Nanobody variants against the protein FliT

Target, FliT from Methylobacter: MHTKADQLLDLTRAMLAAAQSDDWDEFELQEQQRSAMLDVIFGNQDDMESAKLYLADAIEQLLLIDQEITALISQQRDLASQELRHLKHARQGNKAYQIAADDPL

Starting nanobody, numbered sequentially along the chain: EVQLVESGGGVVQPGRSLRLSCAASGFVILLYNLHWVRQAPGKGLEWIGNINPGGITDYNPSLKSLVTISRDDSTNTLYLQMNSLRAEDTAIYYCARGAGPLRPPAYWGKGTLVTVSS

Predicted structure:
Amino acid sequence: MHTKADQLLDLTRAMLAAAQSDDWDEFELQEQQRSAMLDVIFGNQDDMESAKLYLADAIEQLLLIDQEITALISQQRDLASQELRHLKHARQGNKAYQIAADDPL
Amino acid sequence: EVQLVESGGGVVQPGRSLRLSCAASGFVILLYNLHWVRQAPGKGLEWIGNINPGGITDYNPSLKSLVTISRDDSTNTLYLQMNSLRAEDTAIYYCARGAGPLRPPAYWGKGTLVTVSS
Repeated sequence: MHTKADQLLDLTRAMLAAAQSDDWDEFELQEQQRSAMLDVIFGNQDDMESAKLYLADAIEQLLLIDQEITALISQQRDLASQELRHLKHARQGNKAYQIAADDPL
Repeated sequence: EVQLVESGGGVVQPGRSLRLSCAASGFVILLYNLHWVRQAPGKGLEWIGNINPGGITDYNPSLKSLVTISRDDSTNTLYLQMNSLRAEDTAIYYCARGAGPLRPPAYWGKGTLVTVSS
């Protein structure tokens, strides 16, 4: 039976493999599944600290793998392009708030 | 429920330093790509930088020498240290959580205002 630790690491390793193969569609699919699982595991504030403790080794391994993923992404992307894409989508996510305050859209 | 609450803004004199905080709840900040973004009056959004789950930071090149992003896992808090503040640093400062390393931030705080004025 797969533990939550095993499932998180399997998803993380699948993300790394997709990045290594330059398969960014597969990468995003796997990352969406991992993000959903993390939100379930750590979304309850009352359980968050106990979940961190029992998943500590898995989290440490996940973070090391994510460092390698980040290096691969940095090699593949121009920093200016990454900054512009992040800001464009960030503005879309904050649109309602921006309209109320001072949104030059 | 994912929440981000910025604090530490206010009026500050030029040349001074200021540290902003972003208290996160509903998720573990260690496991997400987290950003600081600002918006000066009448201007568009300006990306300041991010910190990824591995602890690697990346900065807007025009701001790199003036800012530092850090986090504290024990308090689930993201920080922005700003040095040598100038009038043009007057802005609303937001923290934001990315959905993933390739995706834009999807969750935003309400912002904290920093005014740099004599």

All structures and effects on binding below are computed, not measured, and may be mistaken.

Round 1. Pro104→Asn in CDR3 lowered computed binding. The proline had only grazed the target's His86 and Ala90, yet with asparagine the complex could not be modelled reliably. Proline restricts the backbone, so its value may have lain in shaping the loop.

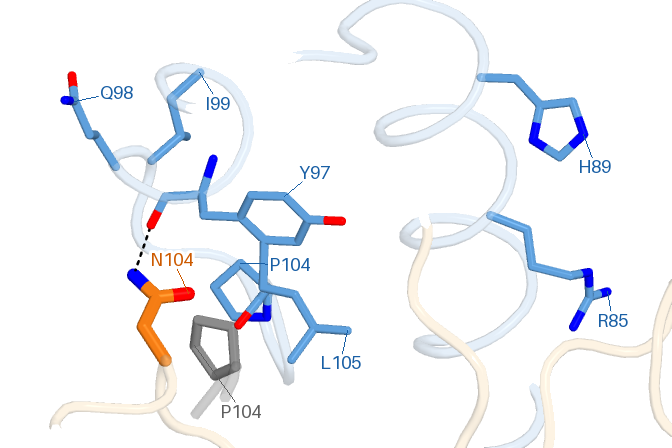
Pro104→Asn with target Arg85, His89 and Tyr97; close-ups show the old side chain in gray, the new in orange and target residues in blue. Each close-up shows one of several predicted models, with close polar atoms joined by dashes; the text follows the consensus of the predictions, so the two can differ.

Round 2. Gly54→Phe in CDR2 was predicted to bind worse than the parent, still the starting design. The glycine backbone had hydrogen-bonded to the target's Gln67, and the variant had no dependable pose. A bulky ring may not fit where the backbone comes so close to a helix.

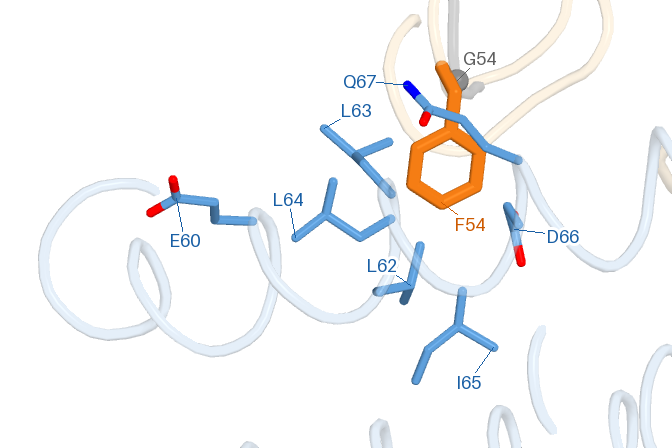
Gly54→Phe laid onto the parent's pose, with target Leu63, Asp66 and Gln67.

Round 3. Pro53→Leu, also in CDR2, gave a predicted loss. The proline had made only glancing contact with FliT's Leu63 and Asp66, and the variant's placement was uncertain, so the contacts did not explain the result.

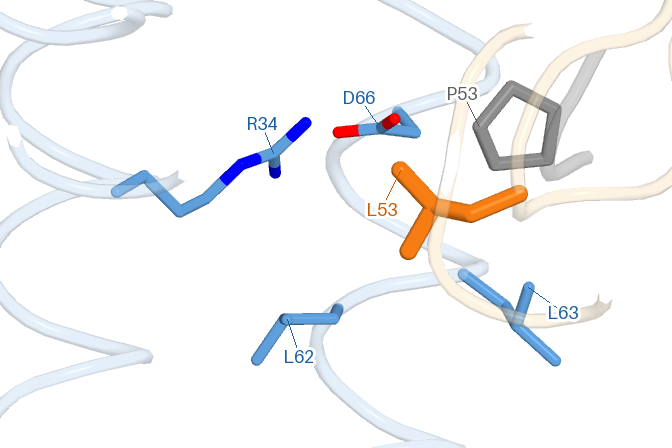
Pro53→Leu with target Arg34, Leu62, Leu63 and Asp66.

Round 4. Arg103→Gly in CDR3 left computed binding about level and was not kept. The arginine had rested against the target's Gln32, whereas glycine made no lasting contact and the nanobody sat differently. That contact seemed dispensable, though the altered pose blurred the comparison.

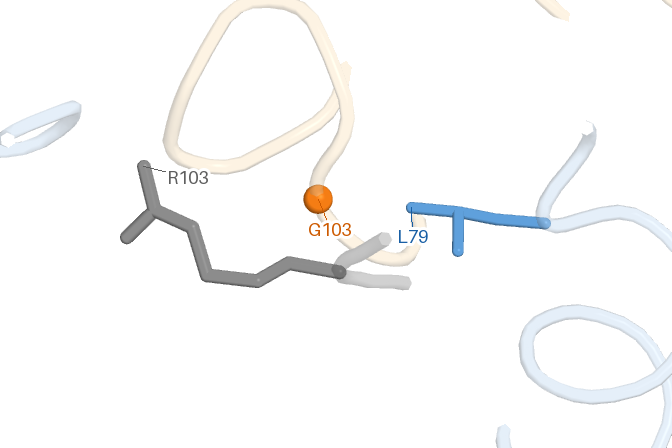
Arg103→Gly with target Leu79, the parent laid onto the new pose.

Round 5. The Pro104→Leu variant was expected to be a weaker binder. The light contact with FliT's His86 and Ala90 gave way to an uncertain pose, so a hydrophobic side chain, like the polar asparagine, failed to stand in for proline.

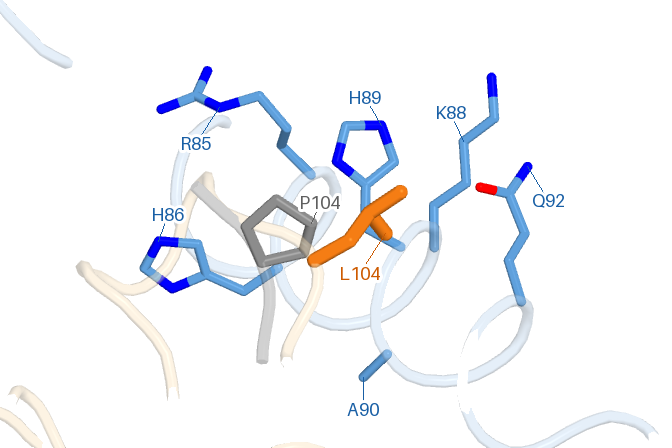
Pro104→Leu laid onto the parent's pose, with target His86, His89 and Ala90.

Round 6. With Leu102→Asp in CDR3, computed binding went down. Leucine had lain against a hydrophobic patch formed by the target's Trp24, Phe27 and Ile73, and no convincing pose emerged with aspartate. Burying a charge on that patch was probably too costly.

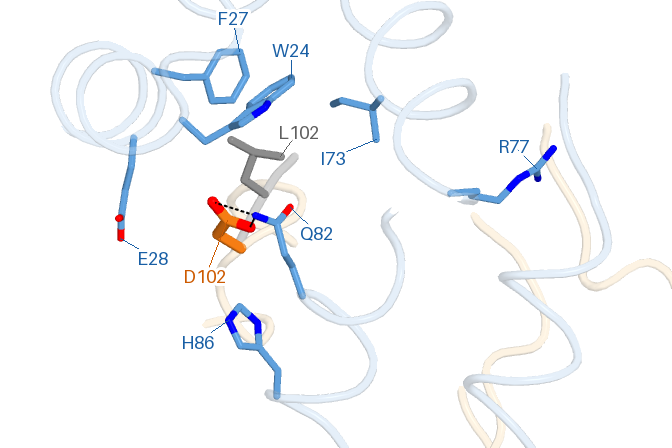
Leu102→Asp with target Trp24, Phe27, Glu28 and Ile73.

Round 7. Pro104→Ser brought a predicted loss, again without a trustworthy pose. An amide, a hydrophobe and a small hydroxyl had all fared worse than a proline that hardly reached FliT, which suggested a role in holding CDR3 in shape.

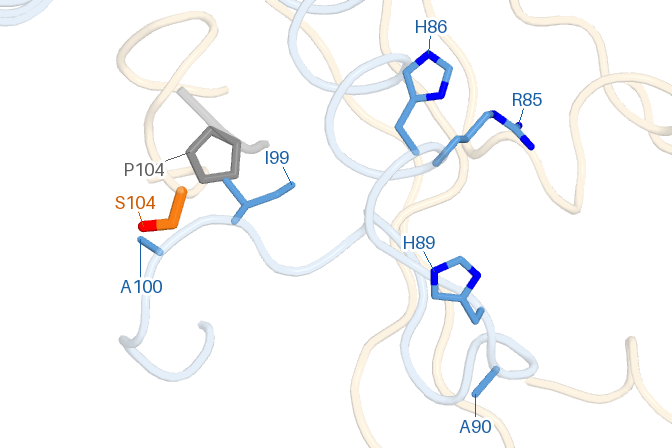
Pro104→Ser with target Arg85, His86, His89 and Ala90.

Round 8. Gly26→His in CDR1 was predicted to bind better, and this variant became the parent. Glycine had only brushed the target's Phe42, Gly43 and Met48. In a shifted pose, histidine leaned on Gly43 and gained a backbone hydrogen bond to Gln45, plausibly securing a loosely held edge of the interface.

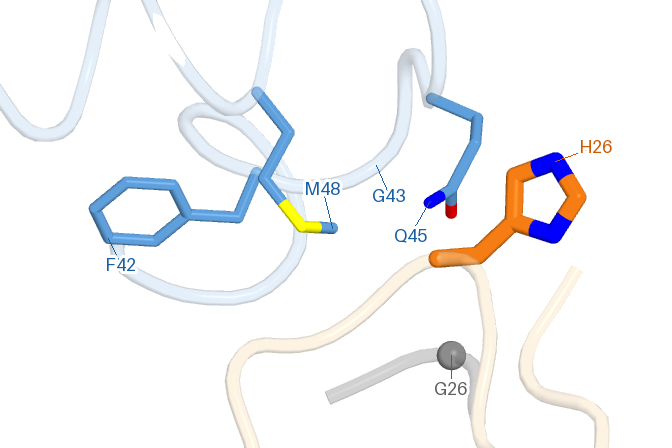
Gly26→His with target Phe42, Gly43, Gln45 and Met48.

Round 9. Pro53→Arg sent computed binding down against the new parent. Where proline had just reached FliT's Leu63, arginine formed salt bridges with Glu31 and Asp66, but it also came close to the target's Arg34, and the pose moved. Repulsion may have offset the bridges. Since leucine also lost here, giving up proline's backbone constraint was a possible common cause.

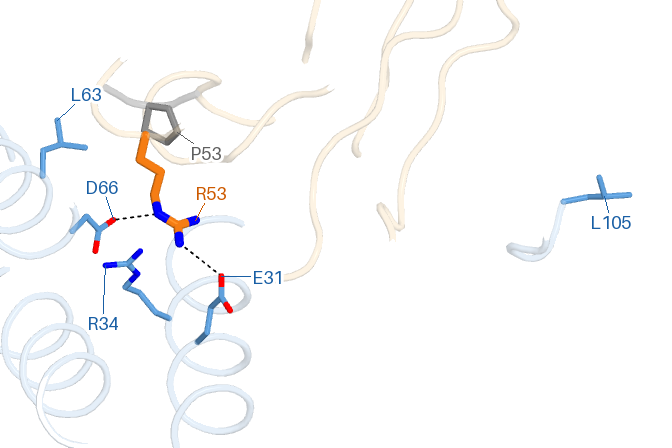
Pro53→Arg with target Glu31, Arg34 and Asp66.

Round 10. Pro101→Arg in CDR3 produced a large predicted gain and was carried forward alongside His26. Arginine kept proline's contacts with the target's Phe27, Glu31 and Ile73. It added a salt bridge to Asp66, packing and a hydrogen bond with Thr70, and a backbone hydrogen bond to Glu31. Its long aliphatic stem and charged tip appeared to suit a hydrophobic patch bordered by acids. As the pose adjusted, the binder's Leu31 met FliT's Leu62, framework Trp47 met FliT's Leu87, and the binder's Gly54 gained a backbone hydrogen bond to Asp66.

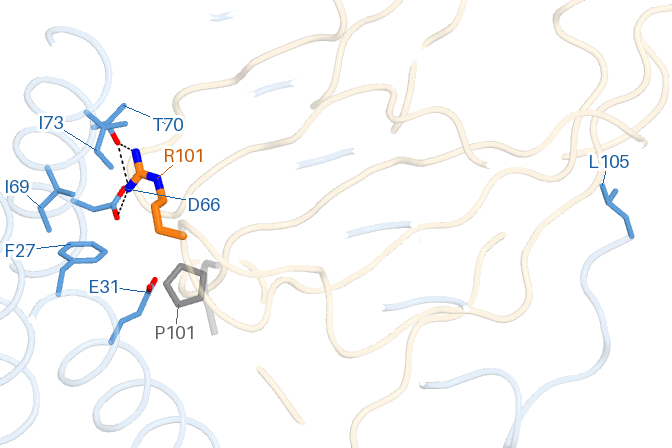
Pro101→Arg with target Phe27, Glu31, Asp66, Thr70 and Ile73.

Round 11. After Arg97→Asn at the base of CDR3, computed binding fell sharply. Arginine had formed a salt bridge with the target's Asp39, which the shorter, neutral asparagine could not reproduce. The variant could not be placed with confidence, consistent with that bridge acting as an anchor.

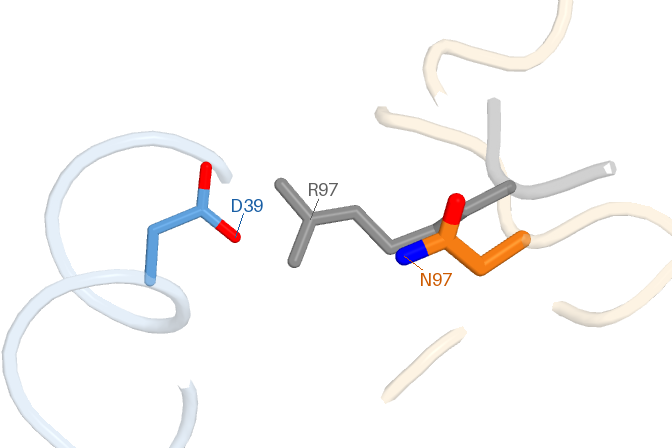
Arg97→Asn with target Asp39.

Round 12. Gly54→Leu was expected to give a much weaker binder. The glycine backbone by now hydrogen-bonded to both Asp66 and Gln67 of FliT, and leucine left no reliable pose. As with phenylalanine, the likely cause was a lack of room, or a turn that needed glycine's flexibility.

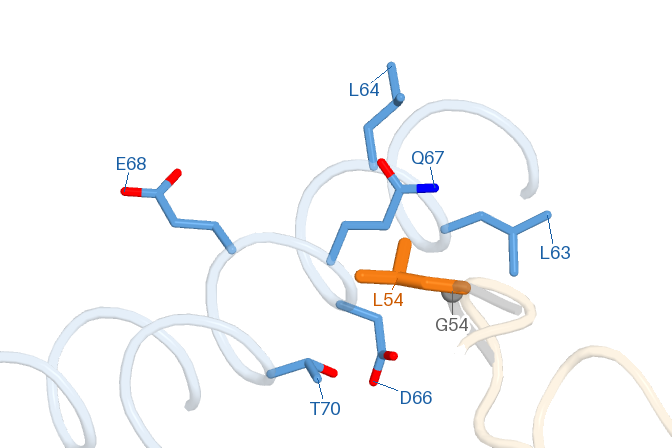
Gly54→Leu laid onto the parent's pose, with target Asp66, Gln67 and Thr70.

Round 13. Leu34→Met in CDR1 raised computed binding and joined His26 and Arg101 in the parent. Neither residue made steady contact with FliT. The pose shifted, and the binder's Trp47 lost its contact with the target's Leu87. The contacts did not account for the gain, which might have come from packing within the nanobody.

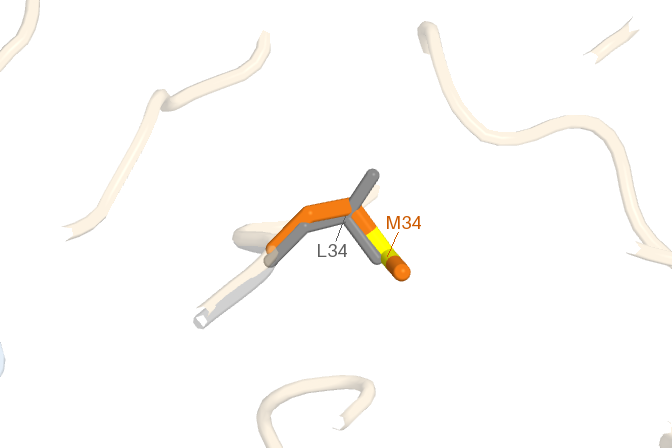
Leu34→Met, with no target residue near enough to draw.

Round 14. Leu31→Thr in CDR1 caused a large predicted loss. Leucine had nestled among the target's Leu38, Phe42, Ile59 and Leu62, while threonine reached only Leu38. In the shifted pose, the binder's Tyr32 no longer packed against Leu38, nor its Arg101 against FliT's Glu31 and Thr70. The smaller, polar side chain probably underfilled this hydrophobic site and loosened the wider interface.

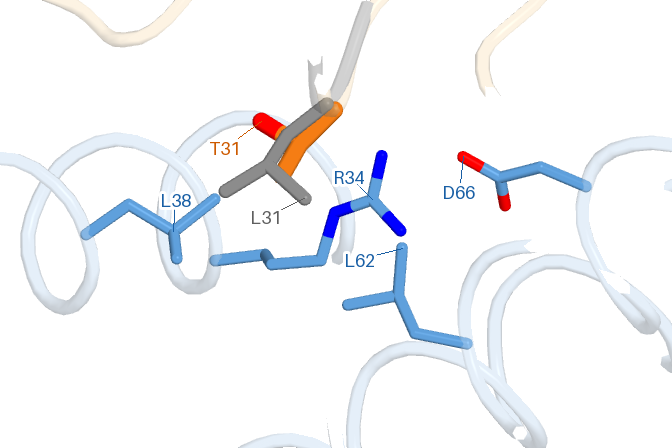
Leu31→Thr with target Leu38 and Leu62, the parent laid onto the new pose.

Round 15. Arg101→Leu was predicted to bind worse. Leucine retained the packing with FliT's Phe27 and Ile73 and the backbone hydrogen bond to Glu31, but lost the Asp66 salt bridge and the Thr70 contacts. The pose moved, costing the binder's Leu31, Gly54 and Ile56 contacts while its His35, Val37 and Trp47 gained some. Hydrophobic packing apparently could not replace the charged tip.

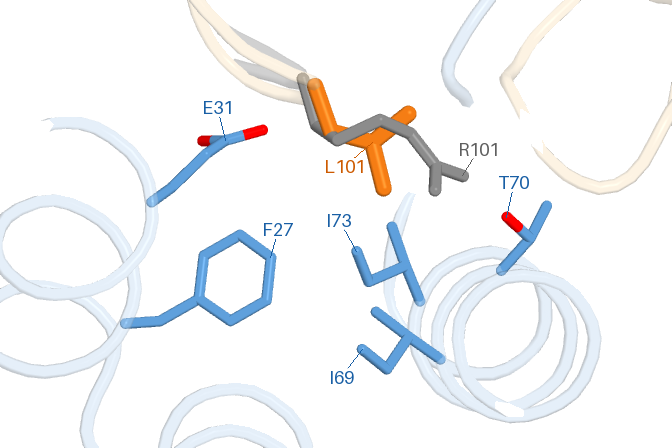
Arg101→Leu with target Phe27, Glu31, Thr70 and Ile73, the parent laid onto the new pose.

Round 16. Arg101→Pro, a return to the starting residue, drove computed binding far down. Proline touched only the target's Phe27 and Ile73. As the pose shifted, the binder's Leu31 slipped off FliT's Ile59 and Leu62, and its Gly54 lost the bond to FliT's Asp66. Proline has no backbone NH and lacked the Glu31 hydrogen bond that leucine had kept, which may explain the steeper drop.

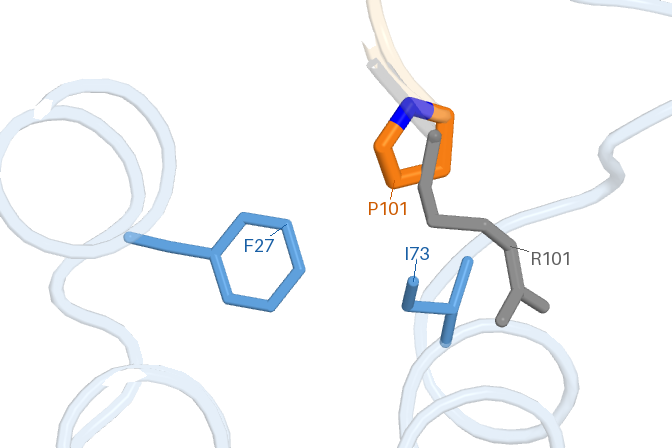
Arg101→Pro with target Phe27 and Ile73, the parent laid onto the new pose.

Round 17. Ile56→Ser in CDR2 made little difference to computed binding, and the parent stayed. Isoleucine had lain against the target's Gln67 and Thr70, while serine, in a shifted pose, only skimmed Thr70. That packing seemed to contribute little.

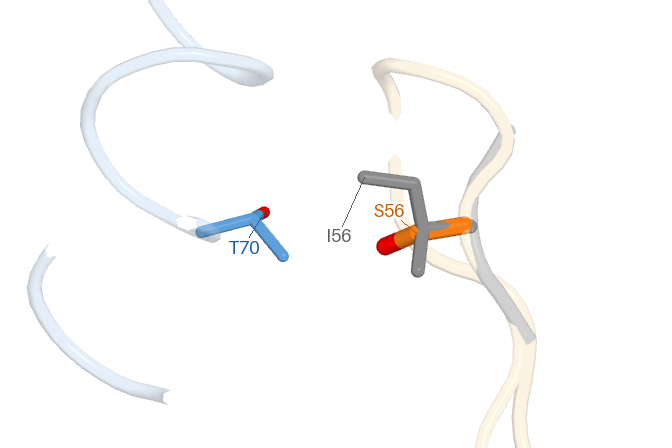
Ile56→Ser with target Thr70, the parent laid onto the new pose.

The best design, Gly26→His/Leu34→Met/Pro101→Arg, had a confidently modelled interface and was predicted to bind far better than the starting nanobody.

Its sequence: EVQLVESGGGVVQPGRSLRLSCAASHFVILLYNMHWVRQAPGKGLEWIGNINPGGITDYNPSLKSLVTISRDDSTNTLYLQMNSLRAEDTAIYYCARGAGRLRPPAYWGKGTLVTVSS

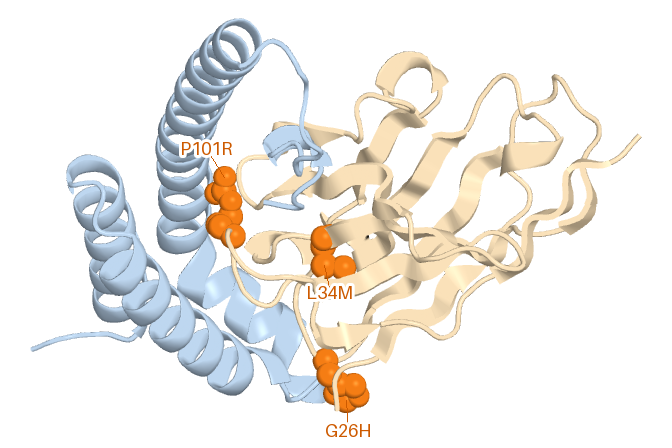
The final complex, with FliT in pale blue, the nanobody in pale orange, and its His26, Met34 and Arg101 side chains as orange spheres.

Against FliT, the predictions favored a binder that covered two hydrophobic patches and paired arginines with nearby acids. The patch around the target's Leu38, Phe42, Ile59 and Leu62 called for a sizeable nonpolar side chain, supplied by the binder's Leu31. The one around Trp24, Phe27 and Ile73 took the binder's Leu102 and the stem of Arg101. The salt bridges that appeared to matter most ran from Arg101 to FliT's Asp66 and from Arg97 to its Asp39.

Around these anchors, the predictions preferred histidine at binder position 26 and, for unclear reasons, methionine at 34. They also favored keeping Pro53, Gly54 and Pro104, probably for loop shape and close approach, while positions 56 and 103 each tolerated a smaller residue. They argued against bulk at 54, a small polar residue at 31, an acid at 102, loss of the arginine at 97 or 101, and an arginine at 53 beside the target's Arg34, even one that formed new salt bridges.